Scientist: An arginine on a strand of our target, a bacterial ABM domain-containing protein, marks one edge of a largely helical site facing an antibody Fv.

The target sequence is: MFGRVGIIKHTGDTDEILKILRSKEDLFQSADGLISVTYIKISDSEFLGLSQWETKQDMENAASLVQEIMSNFMDKIAEPPMFKEGEIGYQFKK

The starting Fv is: VH: QVQLVQSGAEVKKPGSSVKVSCKASGGIFWLYMISWVRQAPGQGLEWMGGIYPLFQIRNYAQKFQGRVTITADESSAYMELSSLRSEDTAVYYCATDPLFPSSPTLGYWGQGTLVTVSS VL: DIQMTQSPSTLSASVGDRVTITCRASQNKTRYRAWYQQKPGKAPNLLIYKADTLHTGVPSRFSGSGSGTEFTLTISSLQPDDLATYYCQQHRGTVTFGQGTKVEVK

Backbone model:
């Protein structure tokens, strides 16, 4: 399993952006190898996304889908997002 | 208006590498996908790979995995192809998606760079 | 990778003819579909994106259609300027082009 974290700072409203992201569930559903995606509201102007994938290749294959989703708020991005990625070393779900 | 200007033609020997550059101008944002497509003489178009600079993601066609490296900076993209063979003789294009954010298609193309691989 | 098979490989037609080029995907999973025109010695030009949407400046005699694994490019009345090679394209993670269709004067 492979994970990717992105931190997005923006000039819009995090609640409005999260509403847009929730409206794209059919696109997430169509992403081959996507296991889950989680968004965390950090502030009104900042949020974090965490995605989990069966493989790194599945994540890389989703780049055009990510571009389509982000196009709905791309003009509000305040600075280049911070991204980190790696193998998922441990996950616990109760 | 997007303009893509590529580096000049190259002649290479088998077993060597080539690095082709693509400079964007005219207000292009490195927010777009930048793709590399080649065309051998008398043949069709063949996508080699692409880079999404904003998302920091690269993806390659399976055929070229392990031989191609695509990189980018603020206004330029680069494609390096290693272990060259005569079959790699082709015109190499960079292309971008100026219809971002609505559709990742290849609306703007560089002029092409001829790479000739011969003994 | 999704394979794209174009037909025909070569098409001979007269000015004014209706021309249809067909592209078939190996899997019913394509997300983005496009058509390109290429004249000799030139880079390709985008004609149609999102399967049926004309790119800016493309004449209305060009149209795209299709669903599932099969989609088509139609030129309703062939003009001299349309004599070129045409490529279909799909994009889902990776990009794949059809092998091309050369349109010639009969």
């Amino acid at each position: 399993m492979f994970g990717r974290v992105g931190i997005i700072k923006h000039t819009g409203d995090t609640d409005e952006i999260l509403k847009i992201l929730r409206s794209k569930e059919d696109l997430f559903q169509s992403a081959d190898g996507l296991i889950s995606v989680t968004y965390i509201k950090i502030s009104d102007s900042e949020f974090l996304g965490l995605s989990q994938w069966e493989t790194k290749q599945d994540m890389e294959n989703a780049a055009s889908l990510v571009q389509e989703i982000m196009s709905n708020f791309m003009d509000k991005i305040a600075e280049p997002p911070m991204f980190k990625e790696g193998e998922i070393g441990y996950q616990f779900k109760k | 208006q997007v303009q893509l200007v590529q580096s000049g033609a190259e002649v290479k020997k088998p077993g060597s590498s080539v690095k082709v550059s693509c400079k964007a101008s005219g207000g292009i944002f490195w927010l777009y996908m930048i793709s590399w497509v080649r065309q051998a003489p008398g043949q069709g178009l063949e996508w080699m790979g692409g880079i999404y600079p904003l998302f920091q993601i690269r993806n390659y066609a399976q055929k070229f995995q392990g031989r191609v490296t695509i990189t980018a900076d603020e206004s330029s993209a680069y494609m390096e192809l290693s272990s060259l063979r005569s079959e790699d003789t082709a015109v190499y294009y960079c292309a971008t998606d100026p219809l971002f954010p609505s559709s990742p298609t290849l609306g703007y193309w560089g002029q092409g760079t001829l790479v000739t691989v011969s003994s | 990778d999704i394979q794209m098979t174009q037909s025909p490989s070569t098409l001979s037609a007269s000015v004014g003819d209706r021309v249809t080029i067909t592209c078939r995907a190996s899997q019913n999973k394509t997300r983005y579909r496009a058509w390109y025109q290429q004249k000799p010695g030139k880079a390709p030009n985008l004609l149609i994106y999102k399967a049926d949407t004309l790119h800016t400046g493309v004449p209305s005699r060009f149209s795209g259609s299709g669903s599932g694994t099969e989609f088509t490019l139609t030129i309703s009345s062939l003009q001299p300027d349309d004599l070129a090679t045409y490529y279909c394209q799909q994009h889902r993670g990776t990009v794949t082009f059809g092998q091309g269709t050369k349109v010639e004067v009969k």

Colleague: That is Arg4, hydrogen-bonded to the backbone of VH Phe55. Numbering is sequential along each chain; antibody residues carry VH or VL, and the rest are the target's. All structures and binding effects here are computed predictions, not laboratory measurements.

Scientist: What happens in the first round, with VH Y52I and VL R31Q?

Colleague: The pair ranks far below the parent, our best design so far. VH Tyr52 lies against Ala63, Ser64 and Gln67, while isoleucine keeps only Ala63. VL Gln31 loses the arginine's hydrogen bonds to Ser30. Either loss could be responsible.

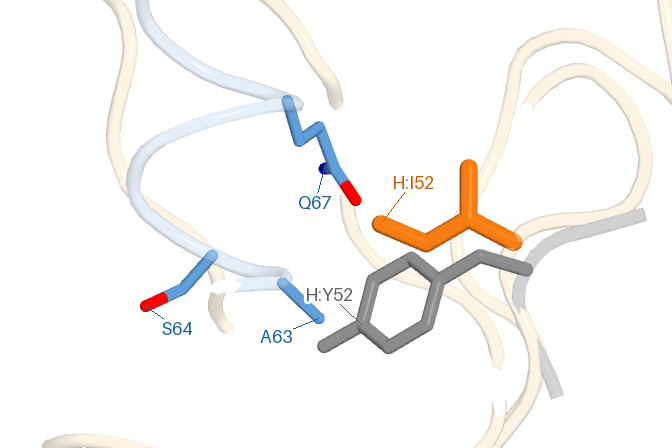
VH Y52I beside target Ala63, Ser64 and Gln67, with the old side chain gray, the new orange and target residues blue. Only one of the repeated predictions is pictured each time, with dashes for its possible hydrogen bonds; the description keeps to bonds found in a majority of the models.

Scientist: And VH L54T with VH D97Q?

Colleague: That is expected to reduce affinity. VH Thr54 still meets Met74 and Pro81, and VH position 97 still grazes Gln67, so the contacts explain little. Perhaps small, polar threonine suits that greasy patch less well.

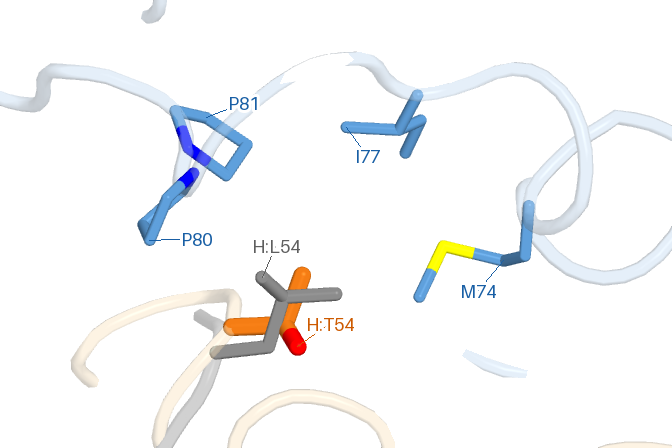
VH L54T near target Met74, Ile77 and Pro81.

Scientist: What about VH L31I, VH L54Q and VL G93D?

Colleague: They rank lower. VH Ile31 gains contact with Met74, but VH Gln54 only skims the patch leucine rests on. VL Asp93 loses glycine's backbone hydrogen bond to Asn61 and brings negative charge near Asp32, which probably repels it.

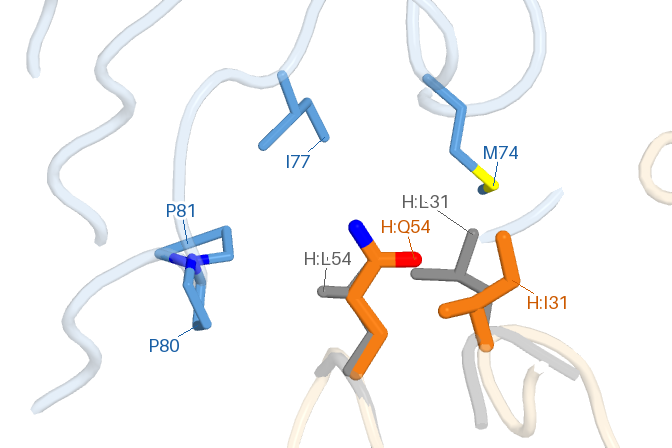
VH L54Q and L31I with target Met74, Ile77 and Pro81.

Scientist: How do VH Y52M, VH P104Y and VL H91T fare?

Colleague: They are expected to reduce affinity sharply. VH Tyr104 adds a hydrogen bond to the Ser64 backbone, but VH Met52 gives up Ala63 and Ser64, and VL Thr91 hardly reaches Ser64. The new bond may not repay a looser fit along the helix.

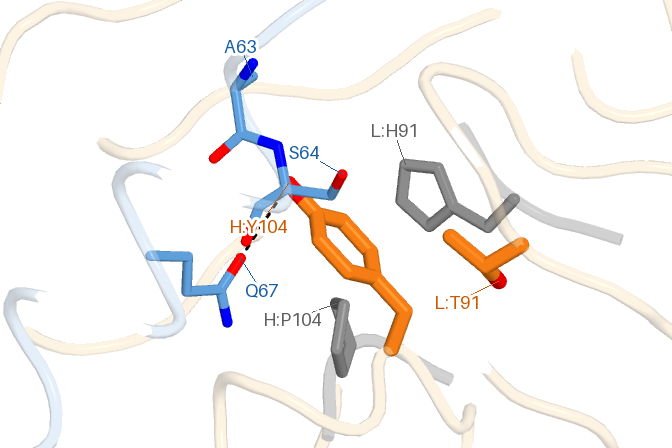
VH P104Y and VL H91T around target Ala63, Ser64 and Gln67.

Scientist: And VH P101T with VL H91L?

Colleague: The ranking is about level, and the parent stays. The substituted positions ease away from Ser71 and Ser64 respectively, while VL Arg31 gains a salt bridge to Glu68, possibly compensating.

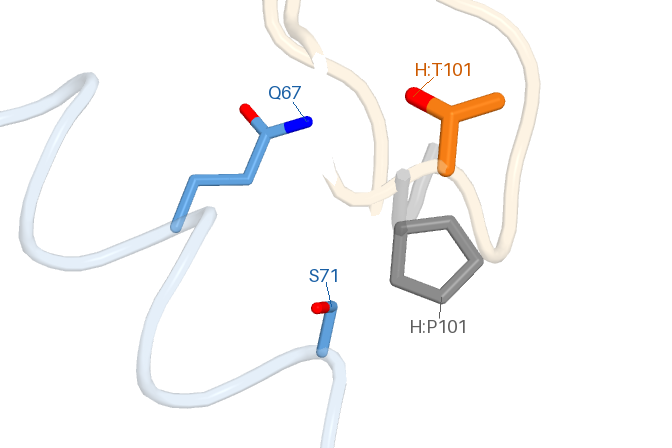
VH P101T beside target Gln67 and Ser71.

Scientist: What comes of VL Y32A and VL R92S?

Colleague: A much lower rank. VL Tyr32 nestles against Ser64 and Glu68 and hydrogen-bonds to them; VL Arg92 bonds to the Ser30 backbone and pairs with the charge of Asp32. Alanine and serine hold no lasting contact, presumably being too short.

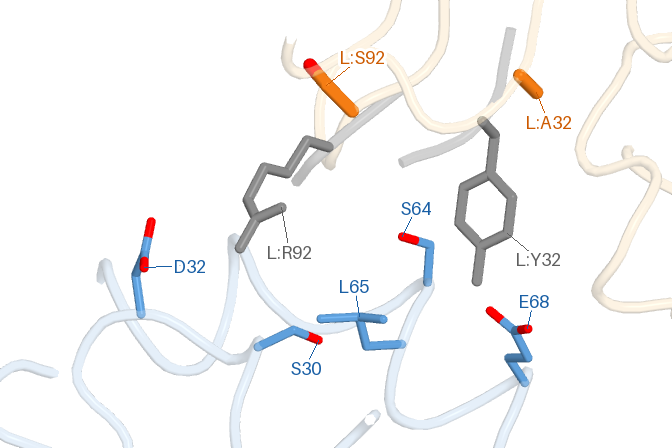
VL Y32A and R92S with target Ser30, Asp32, Ser64 and Glu68.

Scientist: What about VH L31F, VH N59T and VL G93P?

Colleague: This round also ranks far lower. VH Phe31 gains contact with Met74 and Gln67, but VH Thr59 lacks asparagine's hydrogen bonds to Gln57 and Asn61. VL Pro93, which has no backbone NH, loses the bond to Asn61, and the bridge from VL Arg92 to Asp32 disappears.

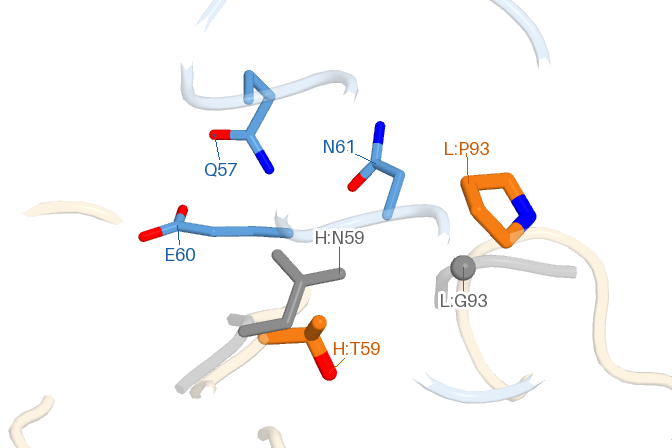
VH N59T and VL G93P near target Gln57, Glu60 and Asn61.

Scientist: And VH L54M, VH F100E and VL T94I?

Colleague: These are expected to enhance affinity, and all enter the new parent. VH Met54 keeps Met74 and Pro81 and adds Ile77, plausibly because its flexible, nonpolar chain reaches farther. VH Glu100 gives up phenylalanine's contact with Met74, and VL Ile94 loses a faint touch on Asn61. No substitution can be credited alone.

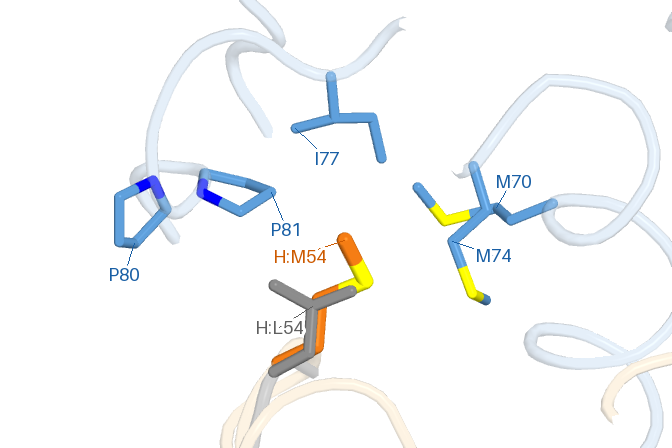
VH L54M among target Met70, Met74, Ile77 and Pro81.

Scientist: How do VH L31I, VH R58G and VL G93Y compare with that parent?

Colleague: They rank far lower. VL Tyr93 hydrogen-bonds to Asp32, where glycine now only brushes Asn61, and VH Ile31 meets Met74. VH position 58 remains marginal, but its neighbours VH Gln56 and VH Ile57 lose Phe83 and Met59 respectively. Glycine may loosen that loop.

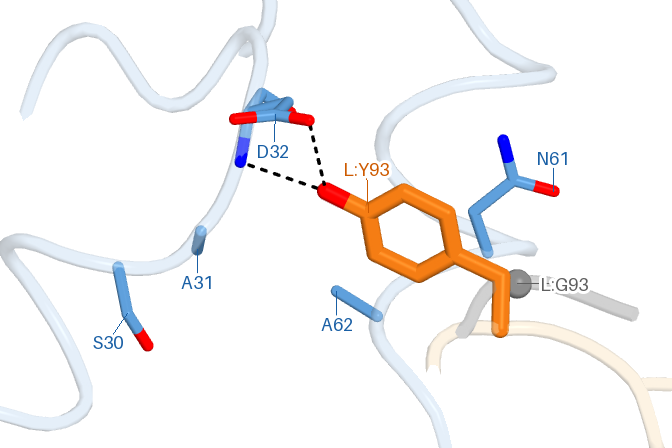
VL G93Y near target Ser30, Asp32 and Asn61.

Scientist: What about VH Y32T with VH Y52L?

Colleague: The pair ranks higher and becomes the parent. VH Thr32 settles against Gln67, and VH Leu52 trades Ser64 for Val66 while keeping Ala63 and Gln67. VH Met33 gains Ala63 and VH Ile57 gains Val66, though VH Met54 loses Met74. Leucine's shape may fit this nonpolar stretch better than isoleucine's or methionine's, but each comes with other substitutions.

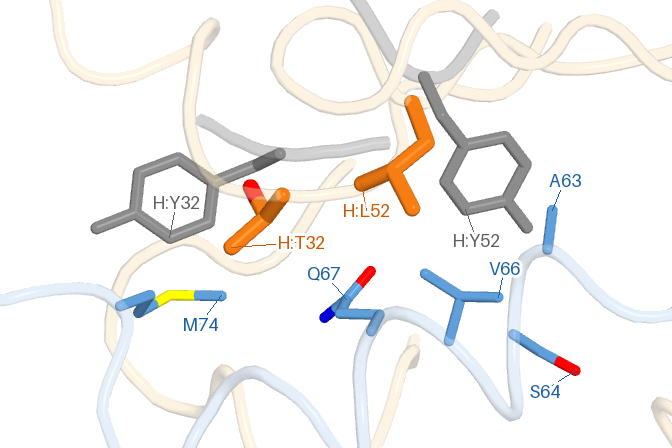
VH Y52L and Y32T beside target Ala63, Val66 and Gln67.

Scientist: And VH S102T with VL Y32R?

Colleague: That is expected to reduce affinity greatly. VH position 102 stays peripheral. VL Arg32 forms a salt bridge with Glu68 but abandons Ser64, suggesting that charge cannot replace tyrosine's ring and hydroxyl.

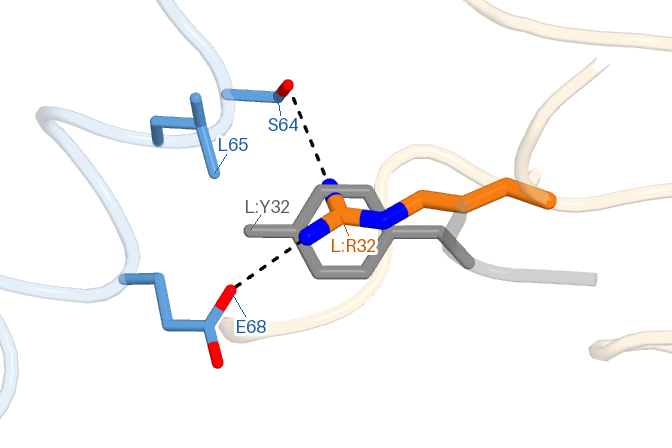
VL Y32R with target Ser64, Leu65 and Glu68.

Scientist: How do VH T32Y and VL H91N fare?

Colleague: Together they are expected to enhance affinity, so both carry forward. The restored VH Tyr32 only grazes Gln67. VL Asn91 hydrogen-bonds to Ser64, where histidine simply rests against it; a small amide seems well matched to that serine. Elsewhere, VH Gln56 gains hydrogen bonds with Arg4 and Pro81, and VL Arg31 swaps its Glu68 bridge for the Ser30 backbone.

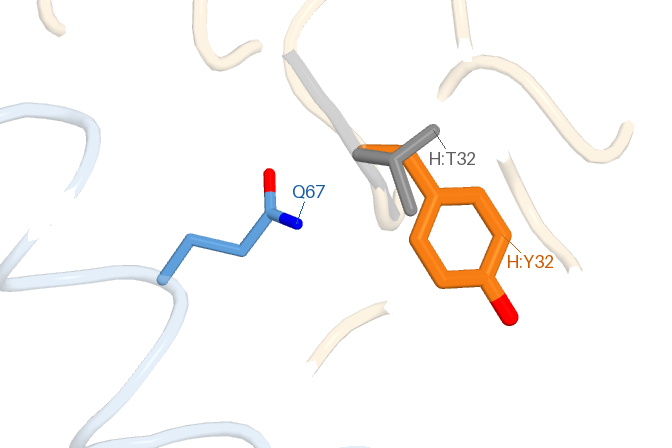
VH T32Y beside target Gln67.

Scientist: What comes of VH Y32G and VH N59S?

Colleague: They rank far below the parent. VH position 32 scarcely meets Gln67 either way, but VH Ser59 loses the hydrogen bonds to Gln57 and Asn61, as threonine does. Asparagine's amide probably supplies the necessary reach. The new VH Gln56 bonds also vanish.

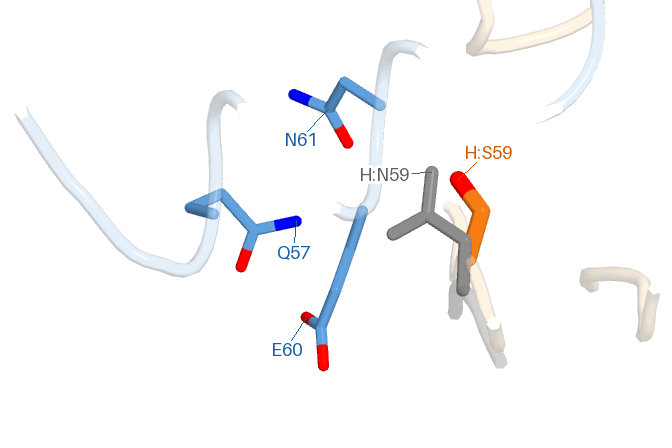
VH N59S near target Gln57, Glu60 and Asn61.

Scientist: And VH L31F, VH F55Q and VL G93S?

Colleague: The combination ranks lower. VH Phe31 gains Met74, and VL Ser93 changes little. VH Gln55 retains Arg4, Val66 and Met70 but loses Phe83, while VH Gln56 lets go of Arg4, Pro81 and Phe83. The aromatic ring may help seat this loop.

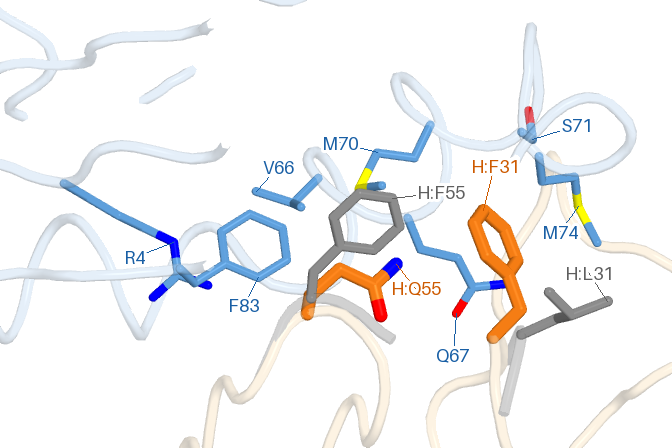
VH F55Q and L31F with target Arg4, Val66, Met70, Met74 and Phe83.

Scientist: What about VH M54A with VL R31G?

Colleague: They are expected to reduce affinity by a wide margin. VH Ala54 no longer reaches Ile77 and only brushes Pro81. VL Gly31 loses the bond to the Ser30 backbone and the contact with Leu65. Both truncations probably leave gaps.

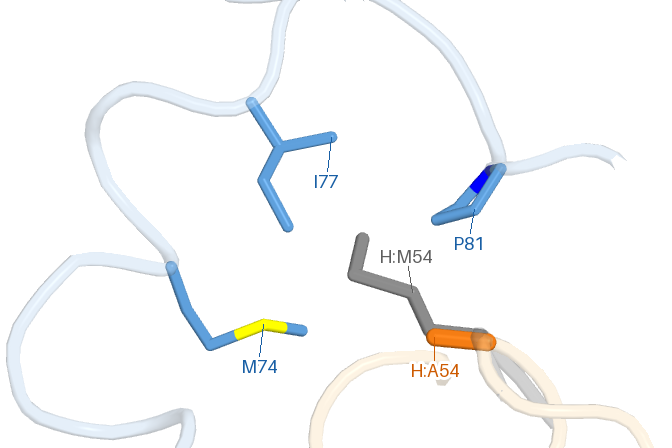
VH M54A beside target Met74, Ile77 and Pro81.

Scientist: Which design is best overall?

Colleague: The one from round twelve, carrying VH Y52L, L54M and F100E with VL H91N and T94I. It ranks far higher than the start, and its interface is predicted with confidence.

Its sequence is: VH: QVQLVQSGAEVKKPGSSVKVSCKASGGIFWLYMISWVRQAPGQGLEWMGGILPMFQIRNYAQKFQGRVTITADESSAYMELSSLRSEDTAVYYCATDPLEPSSPTLGYWGQGTLVTVSS VL: DIQMTQSPSTLSASVGDRVTITCRASQNKTRYRAWYQQKPGKAPNLLIYKADTLHTGVPSRFSGSGSGTEFTLTISSLQPDDLATYYCQQNRGIVTFGQGTKVEVK

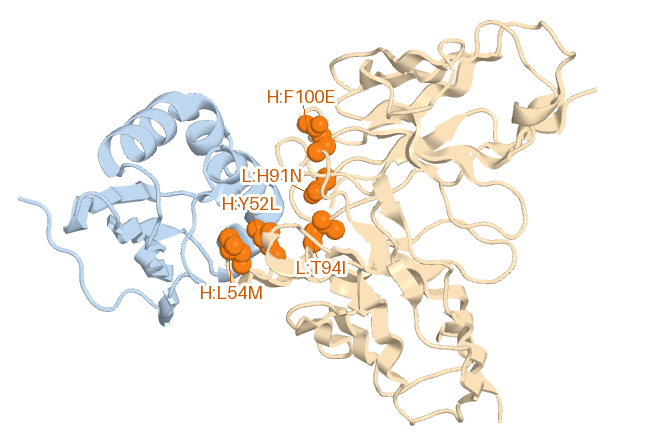
The final complex, with the target pale blue, the binder pale orange and side chains differing from the start as orange spheres.

Scientist: So what does this target want from a binder?

Colleague: The predictions favor a largely nonpolar VH loop: Leu52 against target Val66, Met54 against target Ile77 and Pro81, Phe55 against target Met70 and Phe83, and Ile57 along the helix, with the loop's backbone bonded to target Arg4. Beside it, they favor well-placed polar groups: VH Asn59 for Gln57 and Asn61, VL Asn91 for Ser64, VL Tyr32 for Ser64 and Glu68, and VL Arg31 and VL Arg92 around Ser30 and Asp32.

Because the substitutions come in groups, each preference is an inference. The predictions argue against short or polar side chains at VH position 54, shortening VH Asn59 or those VL arginines, and replacing VL Tyr32 or VL Gly93. They favor added contacts that leave the nonpolar loop seated and the main hydrogen bonds intact.